# A nanobody against an actinomycete toxin

We start with a nanobody of 117 residues, modelled against a toxin from Actinomycetes, or possibly one domain of it.

The target: MRVYILPRVHKRHPELTDEDVLTAFHSVMVDARRNNETWVCIGLDSRGRNVEIVYKQIGEDVLIYHAMTPPTKKIKTELAKRRY

The starting binder: EVQLVESGGGLVQTGGSLRLSCTASGSISSFISMGWYRQVPGTQYELVAGITSGGRIKYEDSVKGRFTISRDNAKNTLYLQMNSLKPEDTGMYYCAGLLRSTLNFSWGQGTQVTVSS

The two are predicted to dock like this:
């Protein structure tokens, strides 16, 4: 599995490096499905911050096209709806 | 709101074992996931092991086969059994969980693990 991060993530949120986003993504234990093969999750980055991540699965690979800290209420609400 | 307190750290020789405990001030069912994270001062946090409320478990590759995460819902306690310890396992170990009510992580204060040669 390869994990790709769109360059716009860093450009929109310069407080997050690619390493921060990857660390948060690999720390994730739970996610929730959106529509259109899109998933949302919250992880812990390398600095201990809560990071929301939106990603798409492309075959066996993952494309992260949104990440930010702190997490928004929208993402928290989506994640709270899933049964674990 | 739900407090986590770690214990069980200490100094141990290479090849030794430790068992970490993380006791919650309320029910651990308040968390949709819980895990153990570690940090050497001045470095990044890393997930060591995690468990979801449904029982799905994840380990960091370097600890697989040596560490075991478990929980006791009746005691509101998360455990990390650490065997075959190595100097590179040295660090501050934190218990953290993703709270169902807030969808934020709750952190403990940490317990030091030091593995000597």
């Amino acid at each position: 599995m390869r994990v790709y991060i769109l360059p716009r993530v860093h450009k929109r949120h310069p407080e997050l490096t690619d390493e921060d986003v990857l660390t948060a993504f690999h720390s994730v234990m739970v996610d929730a499905r959106r529509n259109n093969e899109t998933w949302v999750c919250i992880g812990l980055d390398s600095r201990g911050r809560n990071v929301e991540i939106v990603y798409k699965q492309i075959g066996e690979d993952v494309l992260i096209y949104h990440a930010m800290t702190p997490p928004t209420k929208k993402i928290k609400t989506e994640l709270a709806k899933r049964r674990y | 709101e739900v407090q986590l307190v770690e214990s069980g750290g200490g100094l141990v020789q290479t090849g030794g074992s430790l068992r970490l405990s993380c006791t919650a001030s309320g029910s651990i069912s308040s968390f949709i996931s819980m895990g153990w994270y570690r940090q050497v001062p001045g470095t990044q946090y890393e997930l060591v092991a995690g468990i979801t409320s449904g029982g799905r478990i994840k380990y960091e590759d370097s600890v697989k086969g040596r560490f075991t995460i478990s929980r006791d819902n009746a005691k509101n306690t998360l455990y990390l059994q650490m065997n075959s310890l190595k100097p590179e396992d040295t660090g501050m170990y934190y218990c953290a969980g993703l709270l169902r009510s807030t969808l934020n992580f709750s952190w403990g204060q940490g317990t030091q693990v030091t593995v000597s040669s």

Every structure and outcome here comes from computation, not from an assay. Numbering runs sequentially along each chain, with no antibody scheme.

The binder's CDR1 and CDR2 cover the target's loop around Met29 and Val30 and its terminal Tyr84. From CDR3, Leu103 rests on the target helix carrying Lys76, Leu79 and Ala80, while Phe105 lies against the strand at Gly43 and Leu44. Framework residues join in, with Tyr37 and Trp107 flanking the target's Leu44.

Each trial modifies the best design so far, which we call the parent sequence.

## Trial 1: Thr102Glu

Once Thr102Glu is made in CDR3, the binder is predicted to grip the target about as tightly as the parent sequence does. Threonine only grazes the target's Lys76. Glutamate brings a backbone hydrogen bond with that lysine, but no salt bridge. We keep threonine.

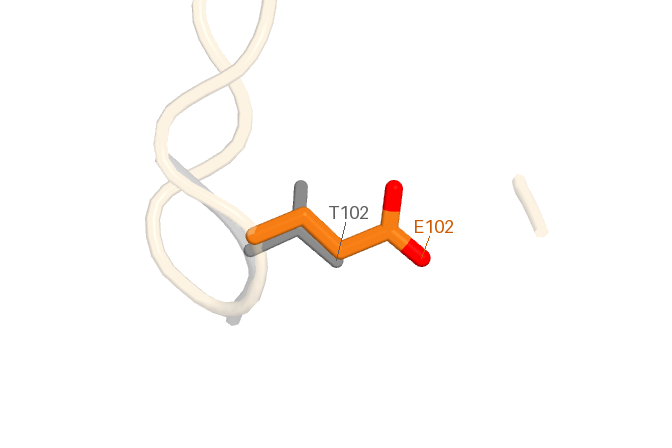
Thr102Glu, with the old side chain gray and the new one orange; target residues are blue in close-ups, but none is near enough here. Each close-up shows one of several predicted models, with close polar atoms joined by dashes; a bond that most other predictions lack is treated as absent in the text.

## Trial 2: Ile32Phe, Ser53Thr, Arg100Tyr

Ile32Phe, Ser53Thr and Arg100Tyr modify all three CDRs, and predicted affinity falls. Ile32 packs against the target's Val30 and Tyr84, while the other two merely brush Tyr84. Added bulk might crowd this corner, but the variant has no reliable pose to inspect. The parent sequence stays.

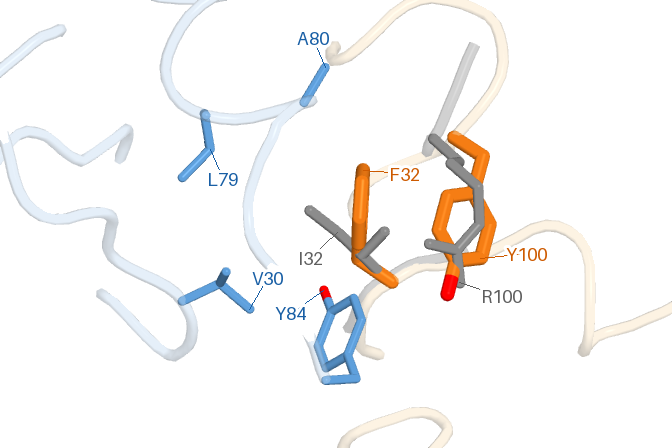
Ile32Phe and Arg100Tyr, with the target's Val30, Leu79, Ala80 and Tyr84.

## Trial 3: Gly54Lys, Leu98Met, Leu103Gly

With Gly54Lys, Leu98Met and Leu103Gly, modelled engagement wanes. In the parent sequence, Gly54 makes a backbone hydrogen bond with the target's Tyr84, and Leu98 sits at the fringe of Val30 and Leu79. Glycine at 103 removes the side chain covering the target helix, a plausible cost, although the variant cannot be placed with confidence. We drop all three.

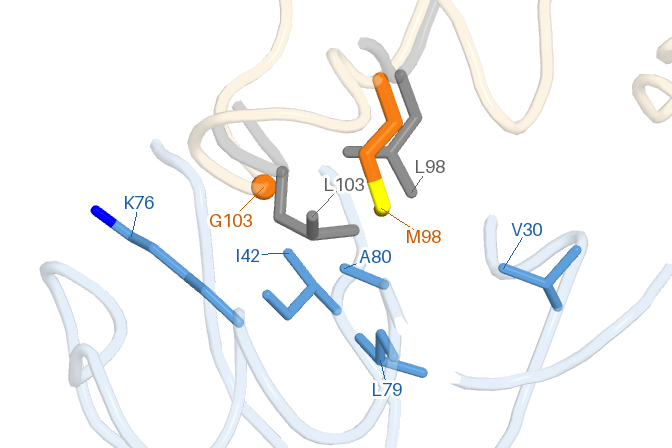
Leu103Gly and Leu98Met, with the target's Val30, Ile42, Lys76, Leu79 and Ala80.

## Trial 4: Ile32Ala, Ser33Ala, Ile57Leu

Once Ile32Ala, Ser33Ala and Ile57Leu are made, we expect a looser grip. The alanines trim CDR1 side chains that meet the target's Met29, Val30 and Tyr84, whereas Ile57 has no lasting contact. Lost packing is a reasonable guess, but the pose is uncertain. None is kept.

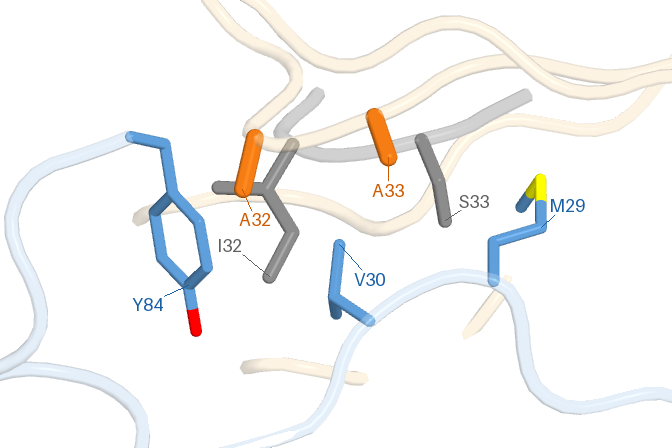
Ile32Ala and Ser33Ala, with the target's Met29, Val30 and Tyr84.

## Trial 5: Leu103Met

Leu103Met modifies CDR3, and predicted affinity rises. Both side chains pack on the target's Lys76, Leu79 and Ala80, so perhaps the flexible, unbranched methionine fits that surface more closely. Elsewhere, the binder's Tyr45 reaches Ser46, and Thr52 gains packing and a hydrogen bond at Tyr84, while Ile32 and Thr52 let go of Val30. This becomes the parent sequence.

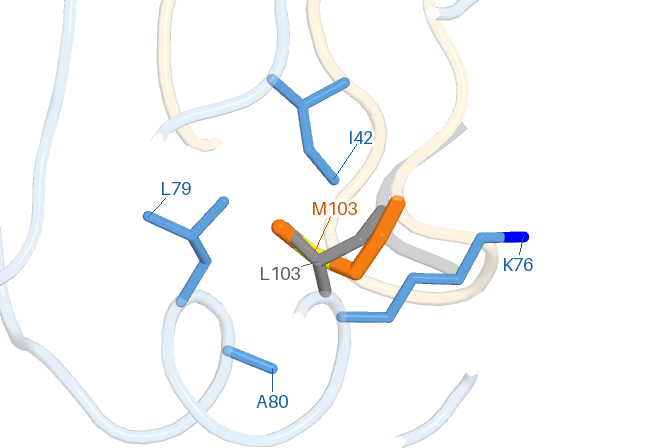
Leu103Met, with the target's Ile42, Lys76, Leu79 and Ala80.

## Trial 6: Ser53Tyr

Computed engagement by the Ser53Tyr variant persists essentially unchanged. The new CDR2 ring packs against the target's Tyr84, which serine hardly reaches. But neighboring Thr52 loses its hydrogen bond to the Tyr84 backbone, so gains and losses may cancel. Serine stays.

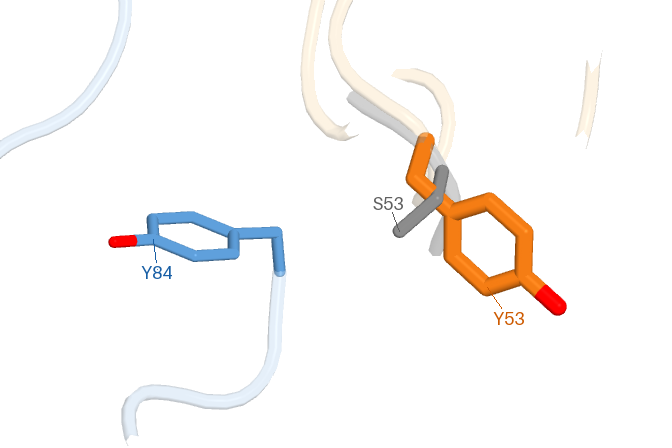
Ser53Tyr, with the target's Tyr84.

## Trial 7: Ser33Leu, Lys58Val, Phe105Tyr

Once Ser33Leu, Lys58Val and Phe105Tyr are made, the binder is predicted to hold on more loosely. Ser33 and Lys58 both pack on the target's Met29, and Phe105 lies along Ile42 to Leu44. Two patches change at once and no dependable pose emerges, so we cannot single out a cause. The parent sequence stands.

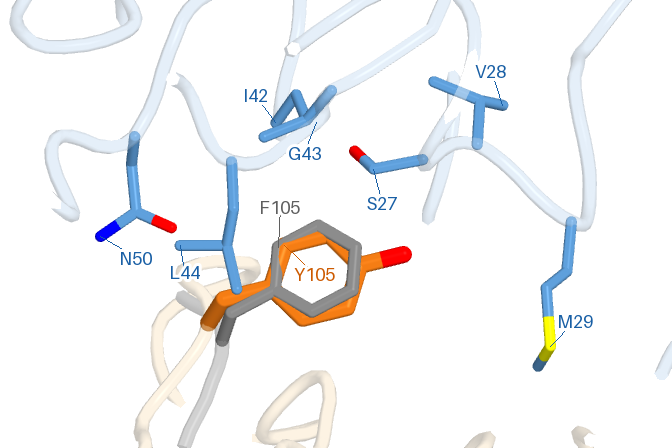
Phe105Tyr, with the target's Ser27 to Met29, Ile42 to Leu44, and Asn50.

## Trial 8: Arg56Met, Leu98Lys, Phe105Trp

Arg56Met, Leu98Lys and Phe105Trp go in together, and predicted affinity falls sharply. Arg56 is peripheral in the parent sequence. Lysine puts a charge near the target's hydrophobic Val30, and tryptophan needs more room along the target strand. Either could hurt, though we have no trustworthy pose to check. We discard the set.

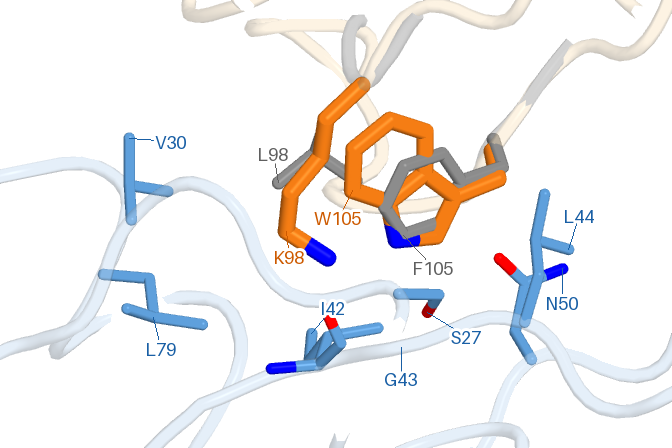
Phe105Trp and Leu98Lys, laid onto the earlier design's pose, with target residues including Val30, Ile42 and Leu44.

## Trial 9: Asn104Asp

With Asn104Asp, modelled engagement intensifies. Asparagine in CDR3 hydrogen bonds to the target's Lys76, and aspartate, almost the same shape but negatively charged, makes that a salt bridge. Charge pairing is the likely benefit. The binder's Ile32 also regains Val30, and Tyr45 picks up Arg47. We carry Asp104 forward.

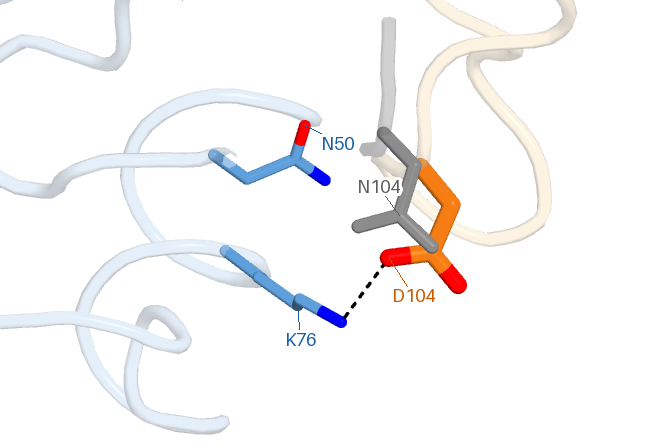
Asn104Asp, with the target's Asn50 and Lys76.

## Trial 10: Ile32Leu, Ser53Tyr, Ile57Thr

Once Ile32Leu, Ser53Tyr and Ile57Thr are made, the expected grip loosens. Leu32 keeps the target's Tyr84 but loses Val30, and position 57 still makes no steady contact. Tyr53 packs on Tyr84 while the binder's Thr52 loses its hold there, suggesting that these neighbors compete. Arg100 also loses a hydrogen bond to the target's Ala80 backbone. The parent sequence stays.

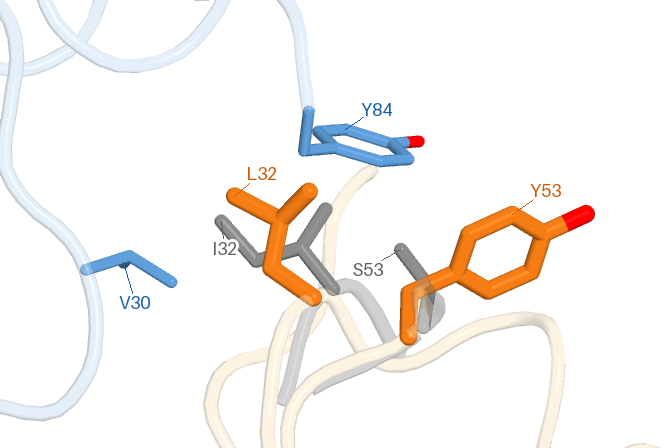
Ile32Leu and Ser53Tyr, with the target's Val30 and Tyr84.

## Trial 11: Ile32Leu, Thr52Ser, Phe105Tyr

Ile32Leu, Thr52Ser and Phe105Tyr modify the binder, and predicted affinity rises. Phe105 packs on the target's Leu44 and Asn50. Tyrosine adds Ile42 and Gly43, and its hydroxyl can reach the Ile42 backbone for a hydrogen bond. Meanwhile Leu32 keeps only Val30, and Ser52 gives up threonine's grip on Met29 and Tyr84.

Tyr105 is a tempting explanation, but nothing isolates it, and it was also in the weaker set of trial 7. All three enter the parent sequence.

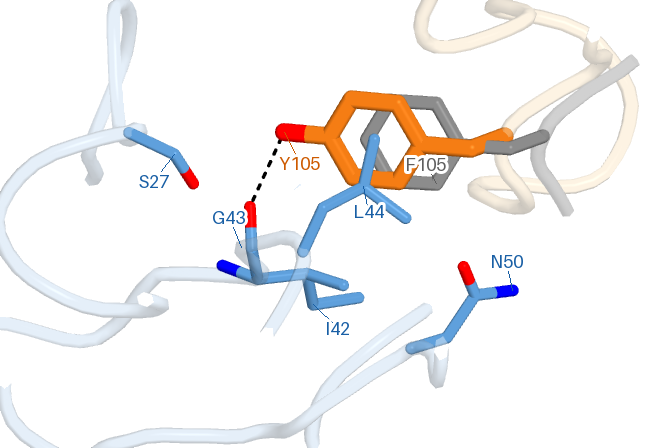
Phe105Tyr, with the target's Ser27, Ile42, Gly43, Leu44 and Asn50.

## Trial 12: Ser33Asp, Thr102Ala, Asp104Thr

With Ser33Asp, Thr102Ala and Asp104Thr, computed engagement wanes steeply. Thr104 still touches the target's Asn50 and Lys76, but the hydrogen bond and salt bridge are gone, as is Tyr105's bond to Ile42. Asp33 sets a charge against the target's Met29, and position 102 remains marginal. The lost salt bridge fits trial 9, though it may not be the only cost. None is kept.

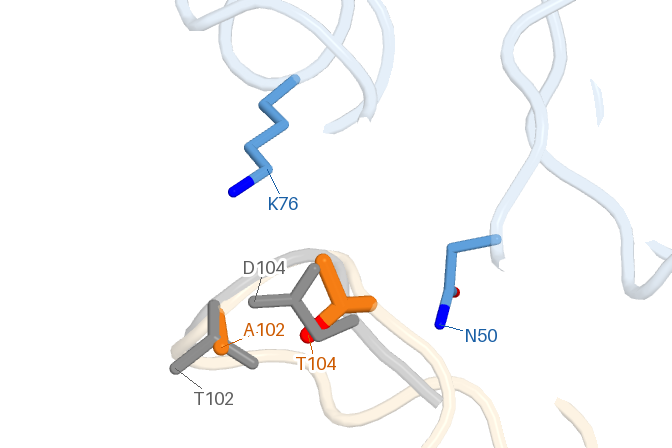
Asp104Thr and Thr102Ala, with the target's Asn50 and Lys76.

## Trial 13: Leu32Thr, Leu98Arg, Tyr105Trp

Once Leu32Thr, Leu98Arg and Tyr105Trp are made, the predicted grip is far looser. Threonine offers the target's Val30 less hydrophobic surface, arginine brings charge near Val30, Ile42 and Leu79, and tryptophan lacks tyrosine's hydroxyl. This echoes trial 8, but the pose is again unresolved, so these remain suspicions. The parent sequence stands.

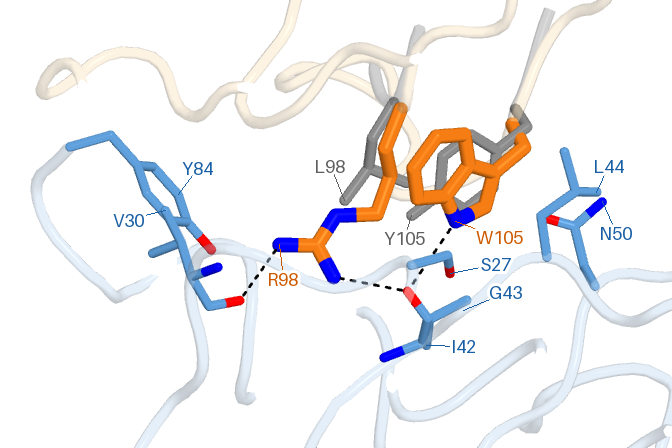
Tyr105Trp and Leu98Arg, with target residues including Val30, Ile42, Leu44 and Asn50.

## Trial 14: Gly50Ala, Ser53Tyr, Gly54Asn

Gly50Ala, Ser53Tyr and Gly54Asn modify CDR2, and predicted affinity rises greatly. Alanine's methyl packs on the target's Met29, which glycine scarcely touches. Tyr53 goes well beyond serine, packing on Val30 and Tyr84 and hydrogen bonding to Arg82. Position 54 has no steady contact before or after. The binder's Ser52 also settles onto Met29, and Lys58 recovers a bond to the Val28 backbone.

Notice that Tyr53 now has serine beside it, where trials 6 and 10 had threonine. We keep all three, without dividing the credit.

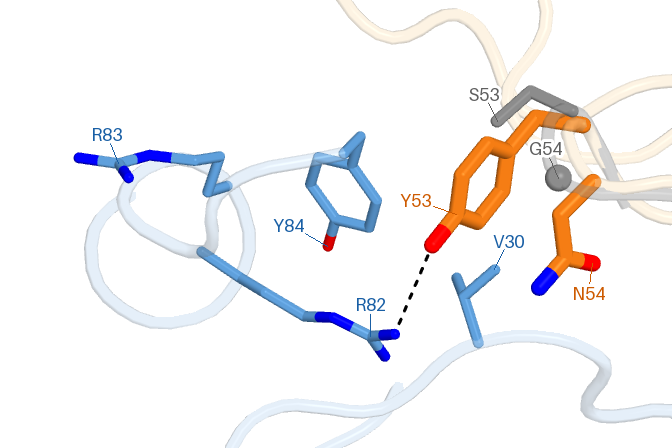
Ser53Tyr and Gly54Asn, with the target's Val30, Arg82, Arg83 and Tyr84.

## Trial 15: Lys58Arg

Modelled engagement by the Lys58Arg variant stays about level. Both CDR2 side chains hydrogen bond to the backbone of the target's His26 and Val28 and pack on Met29. A long chain with a positive tip seems to suffice. Lysine stays.

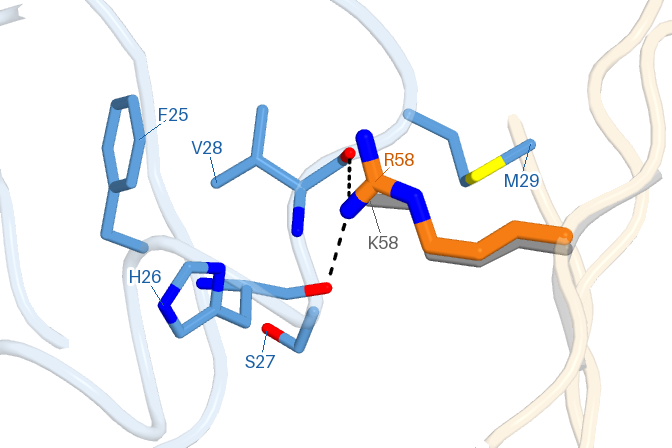
Lys58Arg, with the target's Phe25 through Met29.

## Trial 16: Ser52Thr

Once Ser52Thr is made, the binder is expected to grip more loosely. Position 52 still packs on the target's Met29, but Tyr53 loses Val30 and Arg82, and Lys58 loses its bond to Val28. The extra methyl apparently keeps its neighbors from seating, which would also fit trials 6 and 10. We keep serine.

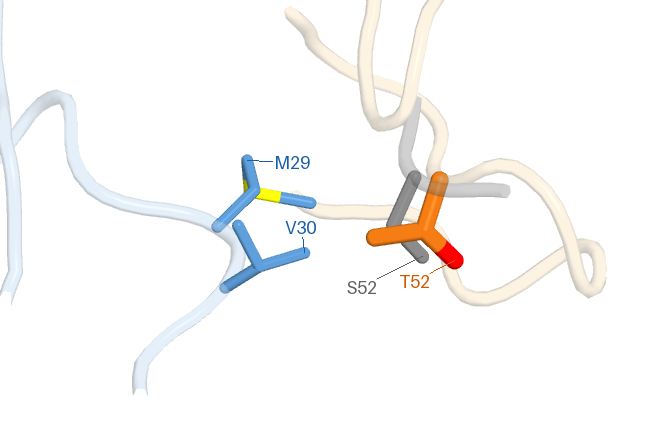
Ser52Thr, with the target's Met29 and Val30.

## What this target wants

The best design is the one from trial 14: EVQLVESGGGLVQTGGSLRLSCTASGSISSFLSMGWYRQVPGTQYELVAAISYNGRIKYEDSVKGRFTISRDNAKNTLYLQMNSLKPEDTGMYYCAGLLRSTMDYSWGQGTQVTVSS

It carries Ile32Leu, Gly50Ala, Thr52Ser, Ser53Tyr, Gly54Asn, Leu103Met, Asn104Asp and Phe105Tyr. Its interface is modelled with confidence, and its predicted binding is far stronger than that of the starting design.

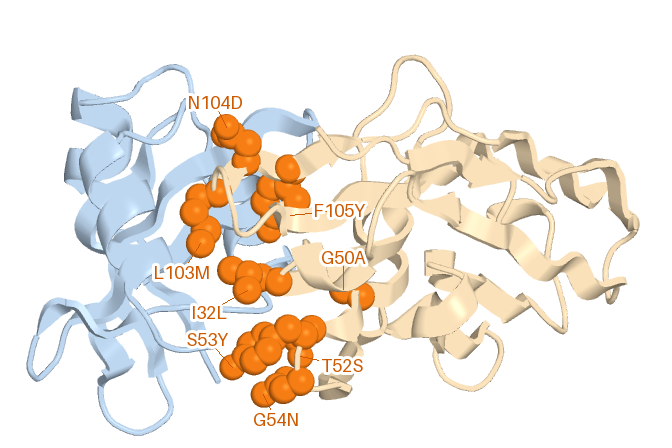
The final complex, with the target pale blue, the binder pale orange and side chains that differ from the start as orange spheres.

In CDR3, the predictions favor methionine at 103 against the target helix and aspartate at 104 to pair with Lys76, each supported by a single substitution. Tyrosine at 105 suits the target's Ile42 to Leu44 strand, though it was only tried in combination. The binder's framework Tyr37, Tyr45 and Trp107 extend this contact.

Around the target's Met29, Val30 and Tyr84, the predictions favor an aliphatic residue at binder position 32, small residues at 33, 50 and 52, and tyrosine at 53, with serine rather than threonine beside it. Position 58 accepts lysine or arginine to reach the target backbone.

They argue against removing the charge at 104 or the side chain at 103, and against positive charge at 98 or tryptophan at 105. Those warnings come from combined substitutions, and the last two always appeared together, so either one could be the problem.